Student: An aspartate on a helix of bacterial ribosome-binding factor A sits against an antibody's second heavy-chain loop, CDR-H2. The target is: MLGFGYKRAARVGDLILKEISQMILRGEVKDPRISSVVLTGIDLADDLSFARVFFTVMDGDRVNSEDVLAGLESASGFIKRELSKRLHLKKIPNLRFEFDSSLNEGWKIERLLKEVKGE

The starting antibody Fv is: VH: QVQLVETGGGLVQPGGSLRLSCEASEIGFSKYGMTWVRQAPGKGLEWVSLIWPGGSTFLSDSLKGRFTVSRDNSKNTMNLEMNSLRAGDTAVYYCARLSERHTSAMDVWGQGTTVTVSS VL: AIQLTQSPSSLSASVGDRVTITCQATHDIKKNLNWYQQKPGKAPKLLIYDADELHTGVPSRFSGSGFGTTFTFTISSLQPEDIATYFCHQQNGGTYIFGPGTKVEIK

A model of the two together, with the target as the first chain:
């Protein structure tokens, strides 16, 4: 069982994931490579310095994750700047985007989209 | 200075097929998104397709199922396979390079190759 | 889907005149709009990106402005070599949309 830092990191991570997902859904991130991306999870370090942000793509037959990753990395400065405006955090973590190839992607993507749109 | 040269245009009957090629000078092709844009006689510009370095493709909705875009980074080429051609596909076909810094903008264009679909 | 319109569809002006072309989008596209010049018989050429940024090597008489749904393109002092059709252009979600073009001629 992890301590207080773990619980706080999980809650802050969820908030960060939600904000980034909404930026992408609303078309606020302009890079054309990320139009089909869905964020699937986040692993935020206990000291809040670093976050692994997991993603998948809705059109996997047409869209290659390498191109999406390049787009997310190109947009990471913009994303961090917007996070600092929207969140009351002393420091925004460094973001590392990673492709999520987990099974059951279809139901997972649908559920995550409902949560983002419902919030 | 980058140059783009399109080849493969010609006269074809309705229902026929053509393969267009775009060859770039050797500088930097493999890192750029590449596009096909067409222009019917006396008409405006119409976007056809986009392909990113990792192979992700985007195609105009009206052309899905008939056209396929591909690239070979080792040969600095992009190709457009056009099938089930119709009179409405008659146009000059341009290849164009997306700007590295401003990926919404096409900063280098070829001179075009003409496709004529006529019985 | 986002559509672009341009006005006027054509115009004639004298050398030295100020020329203005308008592009309108059906939805808010912020500053995500580019302008291209196509001279007769030639391929298009990028002039302006992100509504108001001049592409490298483009003469300073060309300019753009706008935000949201309405954008303008201006030639401050029309030159004979500016005879062309001008297209606005927008990208959304990996798809690209061009305006219908505005033909500029010299009187």
């Amino acid at each position: 069982m992890l301590g207080f830092g773990y619980k706080r990191a999980a809650r802050v991570g969820d908030l960060i994931l939600k904000e980034i997902s909404q930026m992408i859904l609303r078309g606020e991130v302009k890079d054309p490579r990320i139009s089909s991306v869905v964020l699937t999870g986040i692993d935020l370090a206990d000291d809040l310095s670093f976050a692994r942000v997991f993603f998948t793509v809705m059109d996997g037959d047409r869209v290659n994750s390498e191109d999406v990753l390049a787009g997310l990395e190109s947009a990471s400065g913009f994303i961090k700047r917007e996070l600092s405006k929207r969140l009351h955090l002393k420091k925004i973590p460094n973001l590392r985007f990673e492709f999520d190839s987990s099974l059951n992607e279809g139901w997972k993507i649908e559920r995550l989209l409902k949560e983002v749109k419902g919030e | 200075q980058v140059q783009l040269v399109e080849t493969g245009g010609g006269l074809v009957q309705p229902g026929g097929s053509l393969r267009l090629s775009c060859e770039a000078s050797e500088i930097g092709f493999s890192k750029y998104g590449m596009t096909w844009v067409r222009q019917a006689p006396g008409k405006g510009l119409e976007w056809v397709s986009l392909i990113w370095p990792g192979g992700s493709t985007f195609l105009s909705d009206s052309l899905k199922g008939r056209f396929t875009v591909s690239r070979d980074n080792s040969k600095n080429t992009m190709n457009l396979e056009m099938n089930s051609l119709r009179a409405g596909d008659t146009a000059v076909y341009y290849c164009a390079r997306l700007s590295e810094r401003h990926t919404s903008a096409m900063d280098v264009w070829g001179q075009g190759t003409t496709v004529t679909v006529s019985s | 889907a986002i559509q672009l319109t341009q006005s006027p569809s054509s115009l004639s002006a004298s050398v030295g005149d100020r020329v203005t072309i308008t592009c309108q989008a059906t939805h808010d596209i912020k500053k995500n709009l580019n302008w291209y010049q196509q001279k007769p018989g030639k391929a298009p050429k990028l002039l302006i990106y992100d509504a108001d940024e001049l592409h490298t090597g483009v003469p300073s008489r060309f300019s753009g402005s706008g935000f949201g749904t309405t954008f303008t393109f201006t030639i401050s002092s029309l030159q004979p070599e500016d005879i062309a059709t001008y297209f606005c252009h927008q990208q959304n979600g990996g798809t690209y949309i061009f305006g219908p073009g505005t033909k500029v001629e010299i009187k």

Tutor: That is D67, which accepts several hydrogen bonds from the loop. Antibody residues carry H: or L:, target residues have no prefix, and numbering is sequential along each chain. Structures and outcomes here are computed predictions, not measurements. Each mutant is compared with the reference, the best design so far.

Student: The backbone of H:G54 hydrogen-bonds to N64 and D67. Is predicted binding stronger or weaker with H:G54A?

Tutor: Stronger, so this becomes the reference. Alanine keeps those bonds and rests against N64, which may help in this setting.

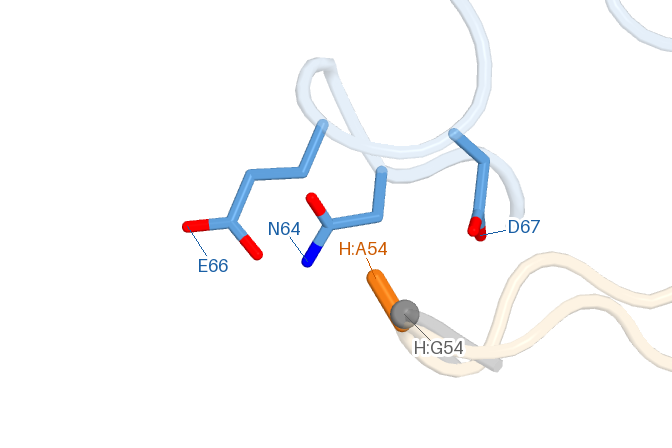
H:G54A beside N64, E66 and D67, with the old side chain gray, the new one orange and target residues blue. Each close-up shows one of several predicted models, with close polar atoms joined by dashes; a bond that most other predictions lack is treated as absent in the text.

Student: H:S56 lies against V63 and D67, hydrogen-bonding to D67 and the N64 backbone. Does H:S56F preserve binding?

Tutor: No, predicted binding falls sharply, and no reliable pose emerges. Phenylalanine lacks the hydroxyl and probably crowds this snug polar spot.

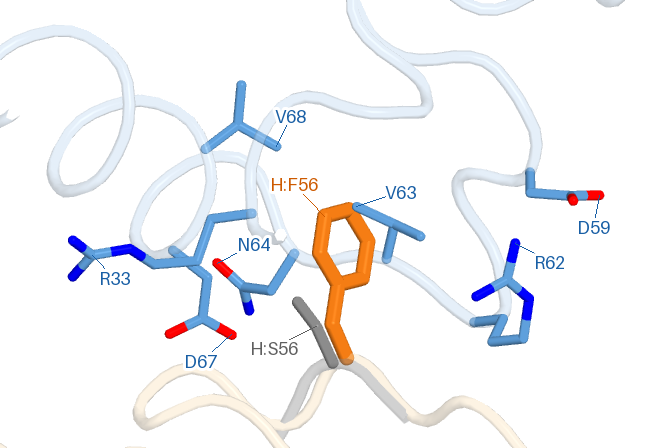
H:S56F overlaid on the earlier design's pose, near V63, N64 and D67.

Student: H:F58 leans on R62. In what direction, if any, would H:F58D move binding?

Tutor: The prediction stays about level, so phenylalanine remains. Aspartate forms a salt bridge with R62, apparently an even trade for the ring's contact.

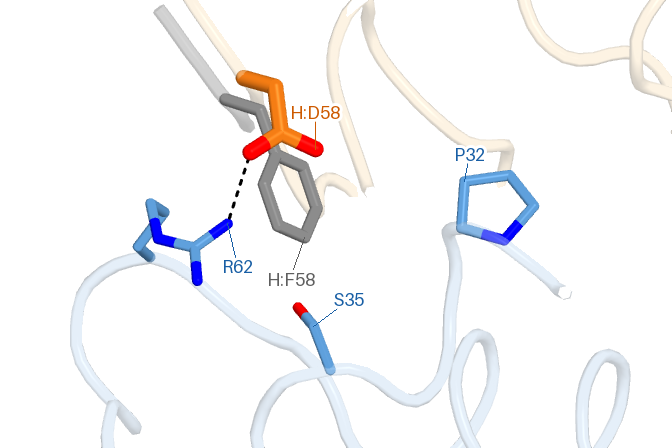
H:F58D with P32, S35 and R62.

Student: H:W52 touches P32, R33 and D67. Does H:W52F improve, impair or maintain binding?

Tutor: It improves predicted binding and is carried forward. Phenylalanine keeps the same partners, and H:L50 now reaches P32. The smaller ring perhaps lets the proline settle closer.

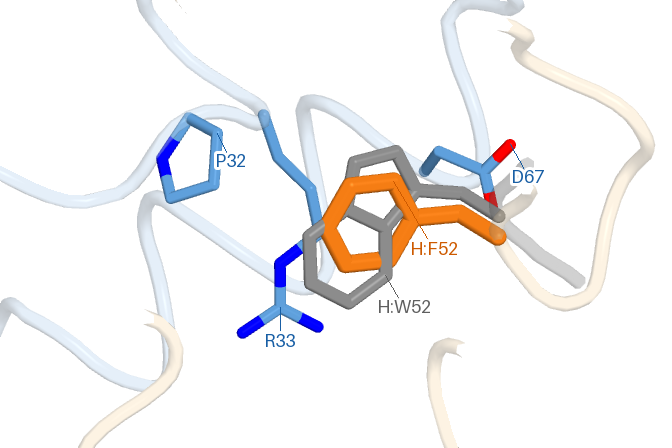
H:W52F with P32, R33 and D67.

Student: H:T57 hydrogen-bonds to R62 through its backbone. Sum up the consequence of H:T57A.

Tutor: Greatly reduced binding is predicted. The backbone-to-backbone bond survives, but the other bond to R62 goes, as does H:F58's contact with it. A side chain larger than alanine may help hold this segment in place.

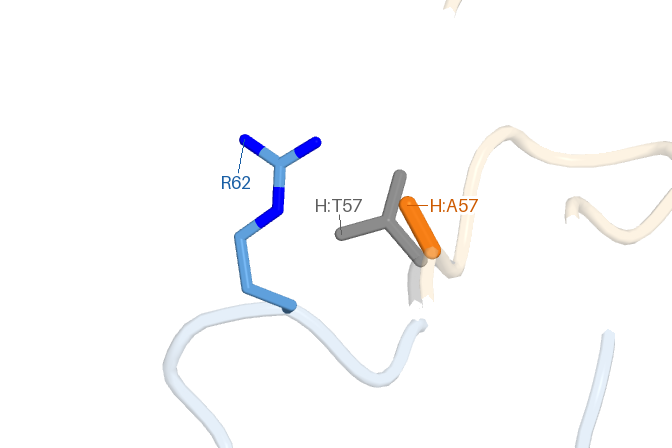
H:T57A beside R62.

Student: H:F52 covers P32, R33 and D67, while L:G93 only grazes S35. Which way does binding move with H:F52V plus L:G93Q?

Tutor: Steeply downward in the prediction, with no dependable pose. Valine may leave the ring's space unfilled, or glutamine may crowd S35; the pair cannot separate these explanations.

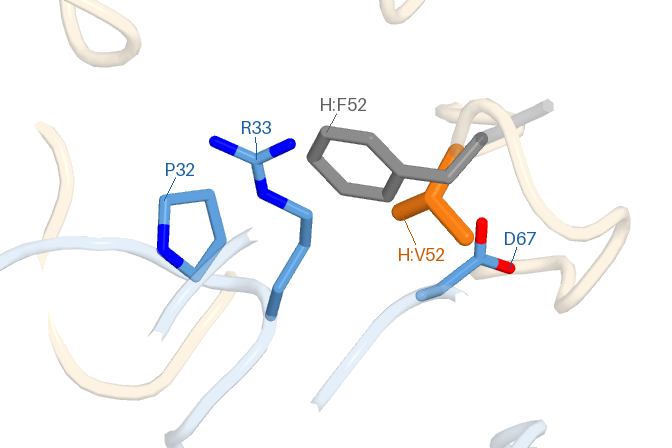
H:F52V overlaid on the earlier design's pose, with P32, R33 and D67.

Student: H:P53 brushes D67. Stronger or weaker with H:P53T?

Tutor: Weaker, the model predicts. Threonine gains hydrogen bonds to D67, but H:L50 leaves P32 and H:T103 loses the reference's hydrogen bond to D31. Proline's rigidity probably shapes the loop in a way that supports contacts elsewhere.

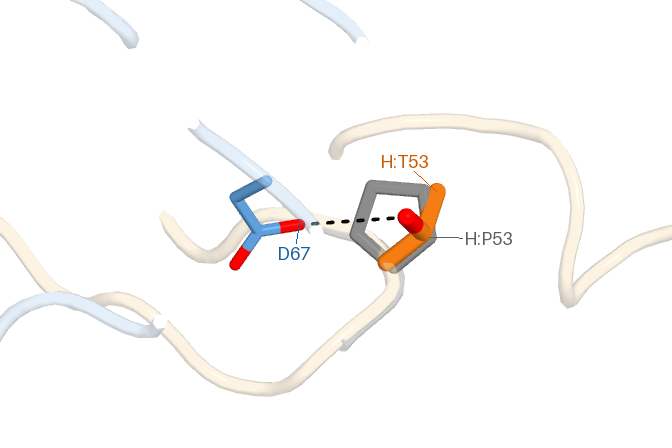
H:P53T beside D67.

Student: Back to H:S56, which nestles against V63 and bonds to N64 and D67. Is binding preserved with H:S56Y?

Tutor: No, it is predicted to be far weaker, without a trustworthy pose. Tyrosine has a hydroxyl, but at the far end of a bulky ring, where it presumably cannot stand in for serine's.

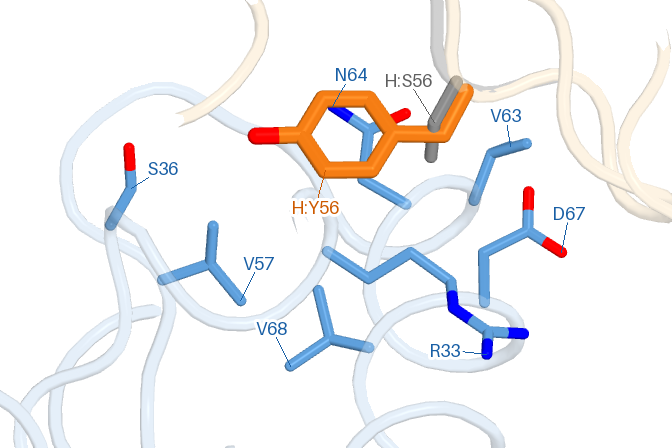
H:S56Y among R33, V63, N64 and D67.

Student: H:A54 touches N64, and its backbone bonds to N64 and D67. Where would H:A54L move binding?

Tutor: Far downward, by prediction. The model cannot place the antibody reliably, so contacts offer no explanation. Leucine's branched, nonpolar shape may suit this polar edge poorly.

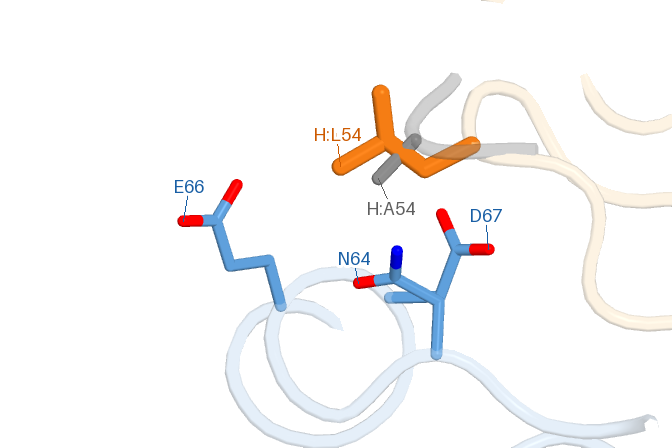
H:A54L with N64, E66 and D67.

Student: H:T57 holds R62 by backbone hydrogen bonds, and H:S104, in CDR-H3, skims K30. Estimate the effect of H:T57Y with H:S104D.

Tutor: Predicted binding improves, and both replacements enter the reference. Tyrosine keeps the backbone bonds and also lies against R62, a favorable pairing of ring and arginine. H:D104 still only skims K30, but L:D50 gains a salt bridge to that lysine. Either replacement, or both, could be responsible.

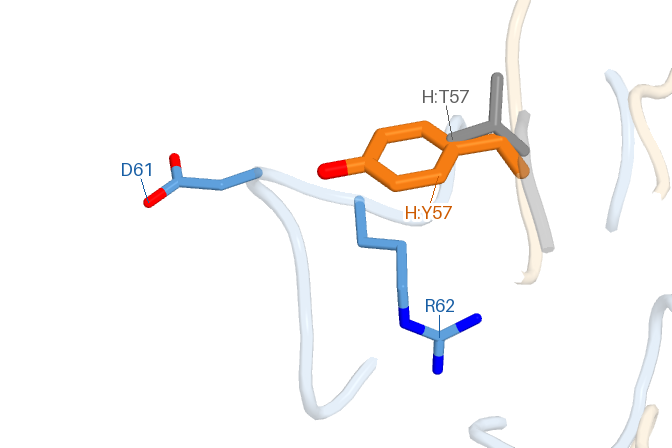
H:T57Y with D61 and R62.

Student: The H:G55 backbone bonds to D67, and H:H102 has no lasting target contact. What follows from H:G55H with H:H102N?

Tutor: Essentially unaltered predicted binding, so neither is kept. Histidine retains the backbone bond, which needs no particular side chain, and asparagine hydrogen-bonds to K30 without evident net gain.

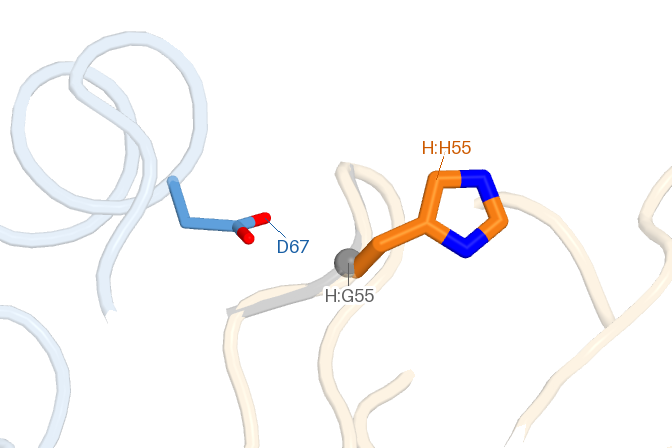
H:G55H beside D67.

Student: H:E100 makes no steady contact with the target. Which direction does binding take with H:E100R?

Tutor: Downward, according to the model. Arginine just grazes S74, so contacts don't explain it. Reversing the charge might be unfavorable toward a site bearing K30 and R33.

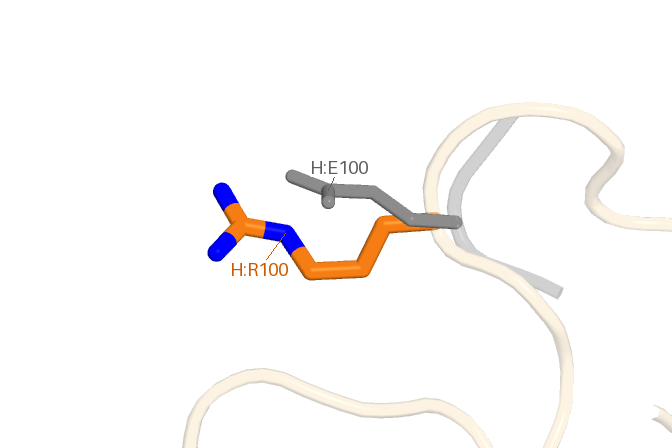
H:E100R, with no target residue close enough to draw.

Student: H:A54 still rests on N64 and bonds to N64 and D67. Is the reversion H:A54G stronger or weaker?

Tutor: Neither; the prediction is about equal, and alanine stays. The side-chain contact disappears while the backbone bonds persist. Alanine's earlier advantage seems to depend on the surrounding sequence.

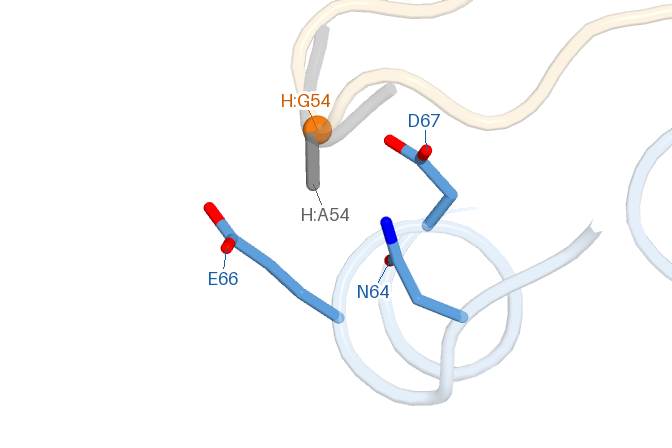
H:A54G with N64, E66 and D67.

Student: Does H:A54Y, at that same contact with N64 and D67, preserve binding?

Tutor: Yes, predicted binding is essentially preserved, leaving the reference unchanged. Tyrosine keeps the backbone bonds and spreads across N64, E66 and D67. Size alone therefore seems not to explain leucine's result, though shape, polarity or the changed reference might.

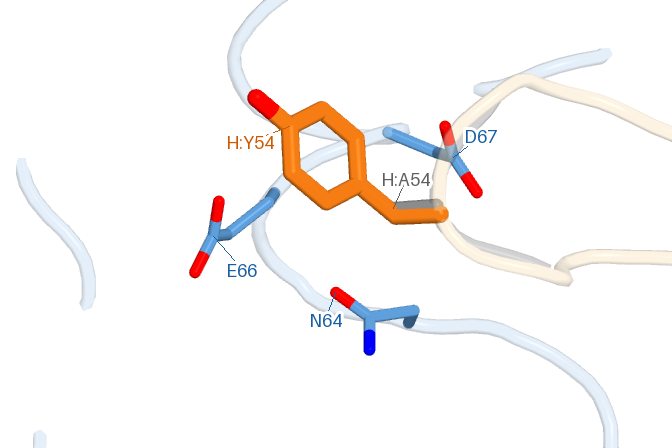
H:A54Y with N64, E66 and D67.

Student: H:H102 has no stable partner, and H:T103 hydrogen-bonds to D31. Where, if anywhere, do H:H102N and H:T103H move binding?

Tutor: It stays put in the prediction, so neither is adopted. Asparagine touches K30, while histidine lies against D31 and hydrogen-bonds to R33 and S74. These contacts may merely offset the lost bond to D31.

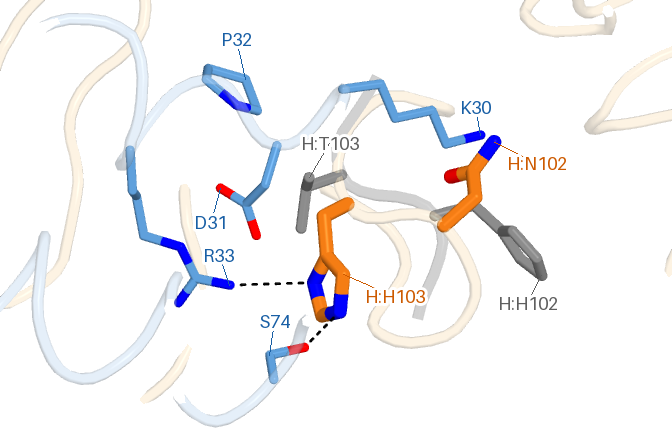
H:H102N and H:T103H with K30, D31, R33 and S74.

Student: Which design is best overall?

Tutor: The one carrying H:W52F, H:G54A, H:T57Y and H:S104D, with a confidently modelled interface and much stronger predicted binding than the start: VH: QVQLVETGGGLVQPGGSLRLSCEASEIGFSKYGMTWVRQAPGKGLEWVSLIFPAGSYFLSDSLKGRFTVSRDNSKNTMNLEMNSLRAGDTAVYYCARLSERHTDAMDVWGQGTTVTVSS VL: AIQLTQSPSSLSASVGDRVTITCQATHDIKKNLNWYQQKPGKAPKLLIYDADELHTGVPSRFSGSGFGTTFTFTISSLQPEDIATYFCHQQNGGTYIFGPGTKVEIK

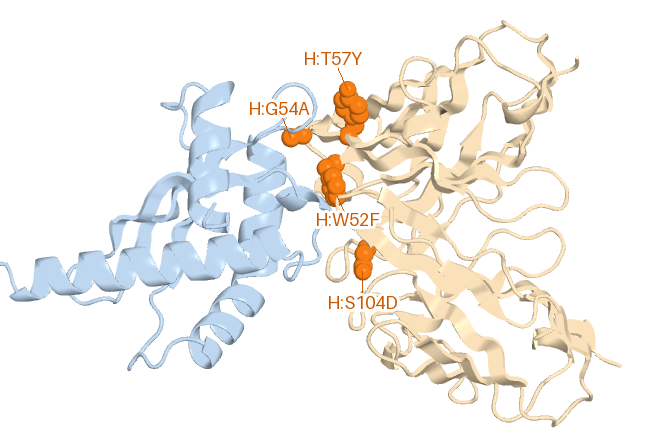
The final complex, with the target pale blue, the binder pale orange and side chains differing from the start as orange spheres.

Student: What does this target want from a binder?

Tutor: The predictions favor a CDR-H2 whose backbone, from H:54 to H:57, hydrogen-bonds to D67, N64 and R62. They favor small, polar serine at H:56 and proline at H:53, probably for loop shape. Over P32 and R33, phenylalanine suits H:52 better than tryptophan, with H:L50 alongside. Tyrosine at H:57 against R62 and aspartate at H:104 near K30 are favored as a pair, with L:D50 bridging to the lysine.

There is latitude at H:58, which takes phenylalanine or aspartate, and at H:54, which takes alanine, glycine or tyrosine. The predictions argue against aromatic rings at H:56, threonine at H:53, leucine at H:54, alanine at H:57, arginine at H:100, and H:F52V combined with L:G93Q. Extra contacts alone are not enough: the favored designs also keep CDR-H2's hold on the target intact.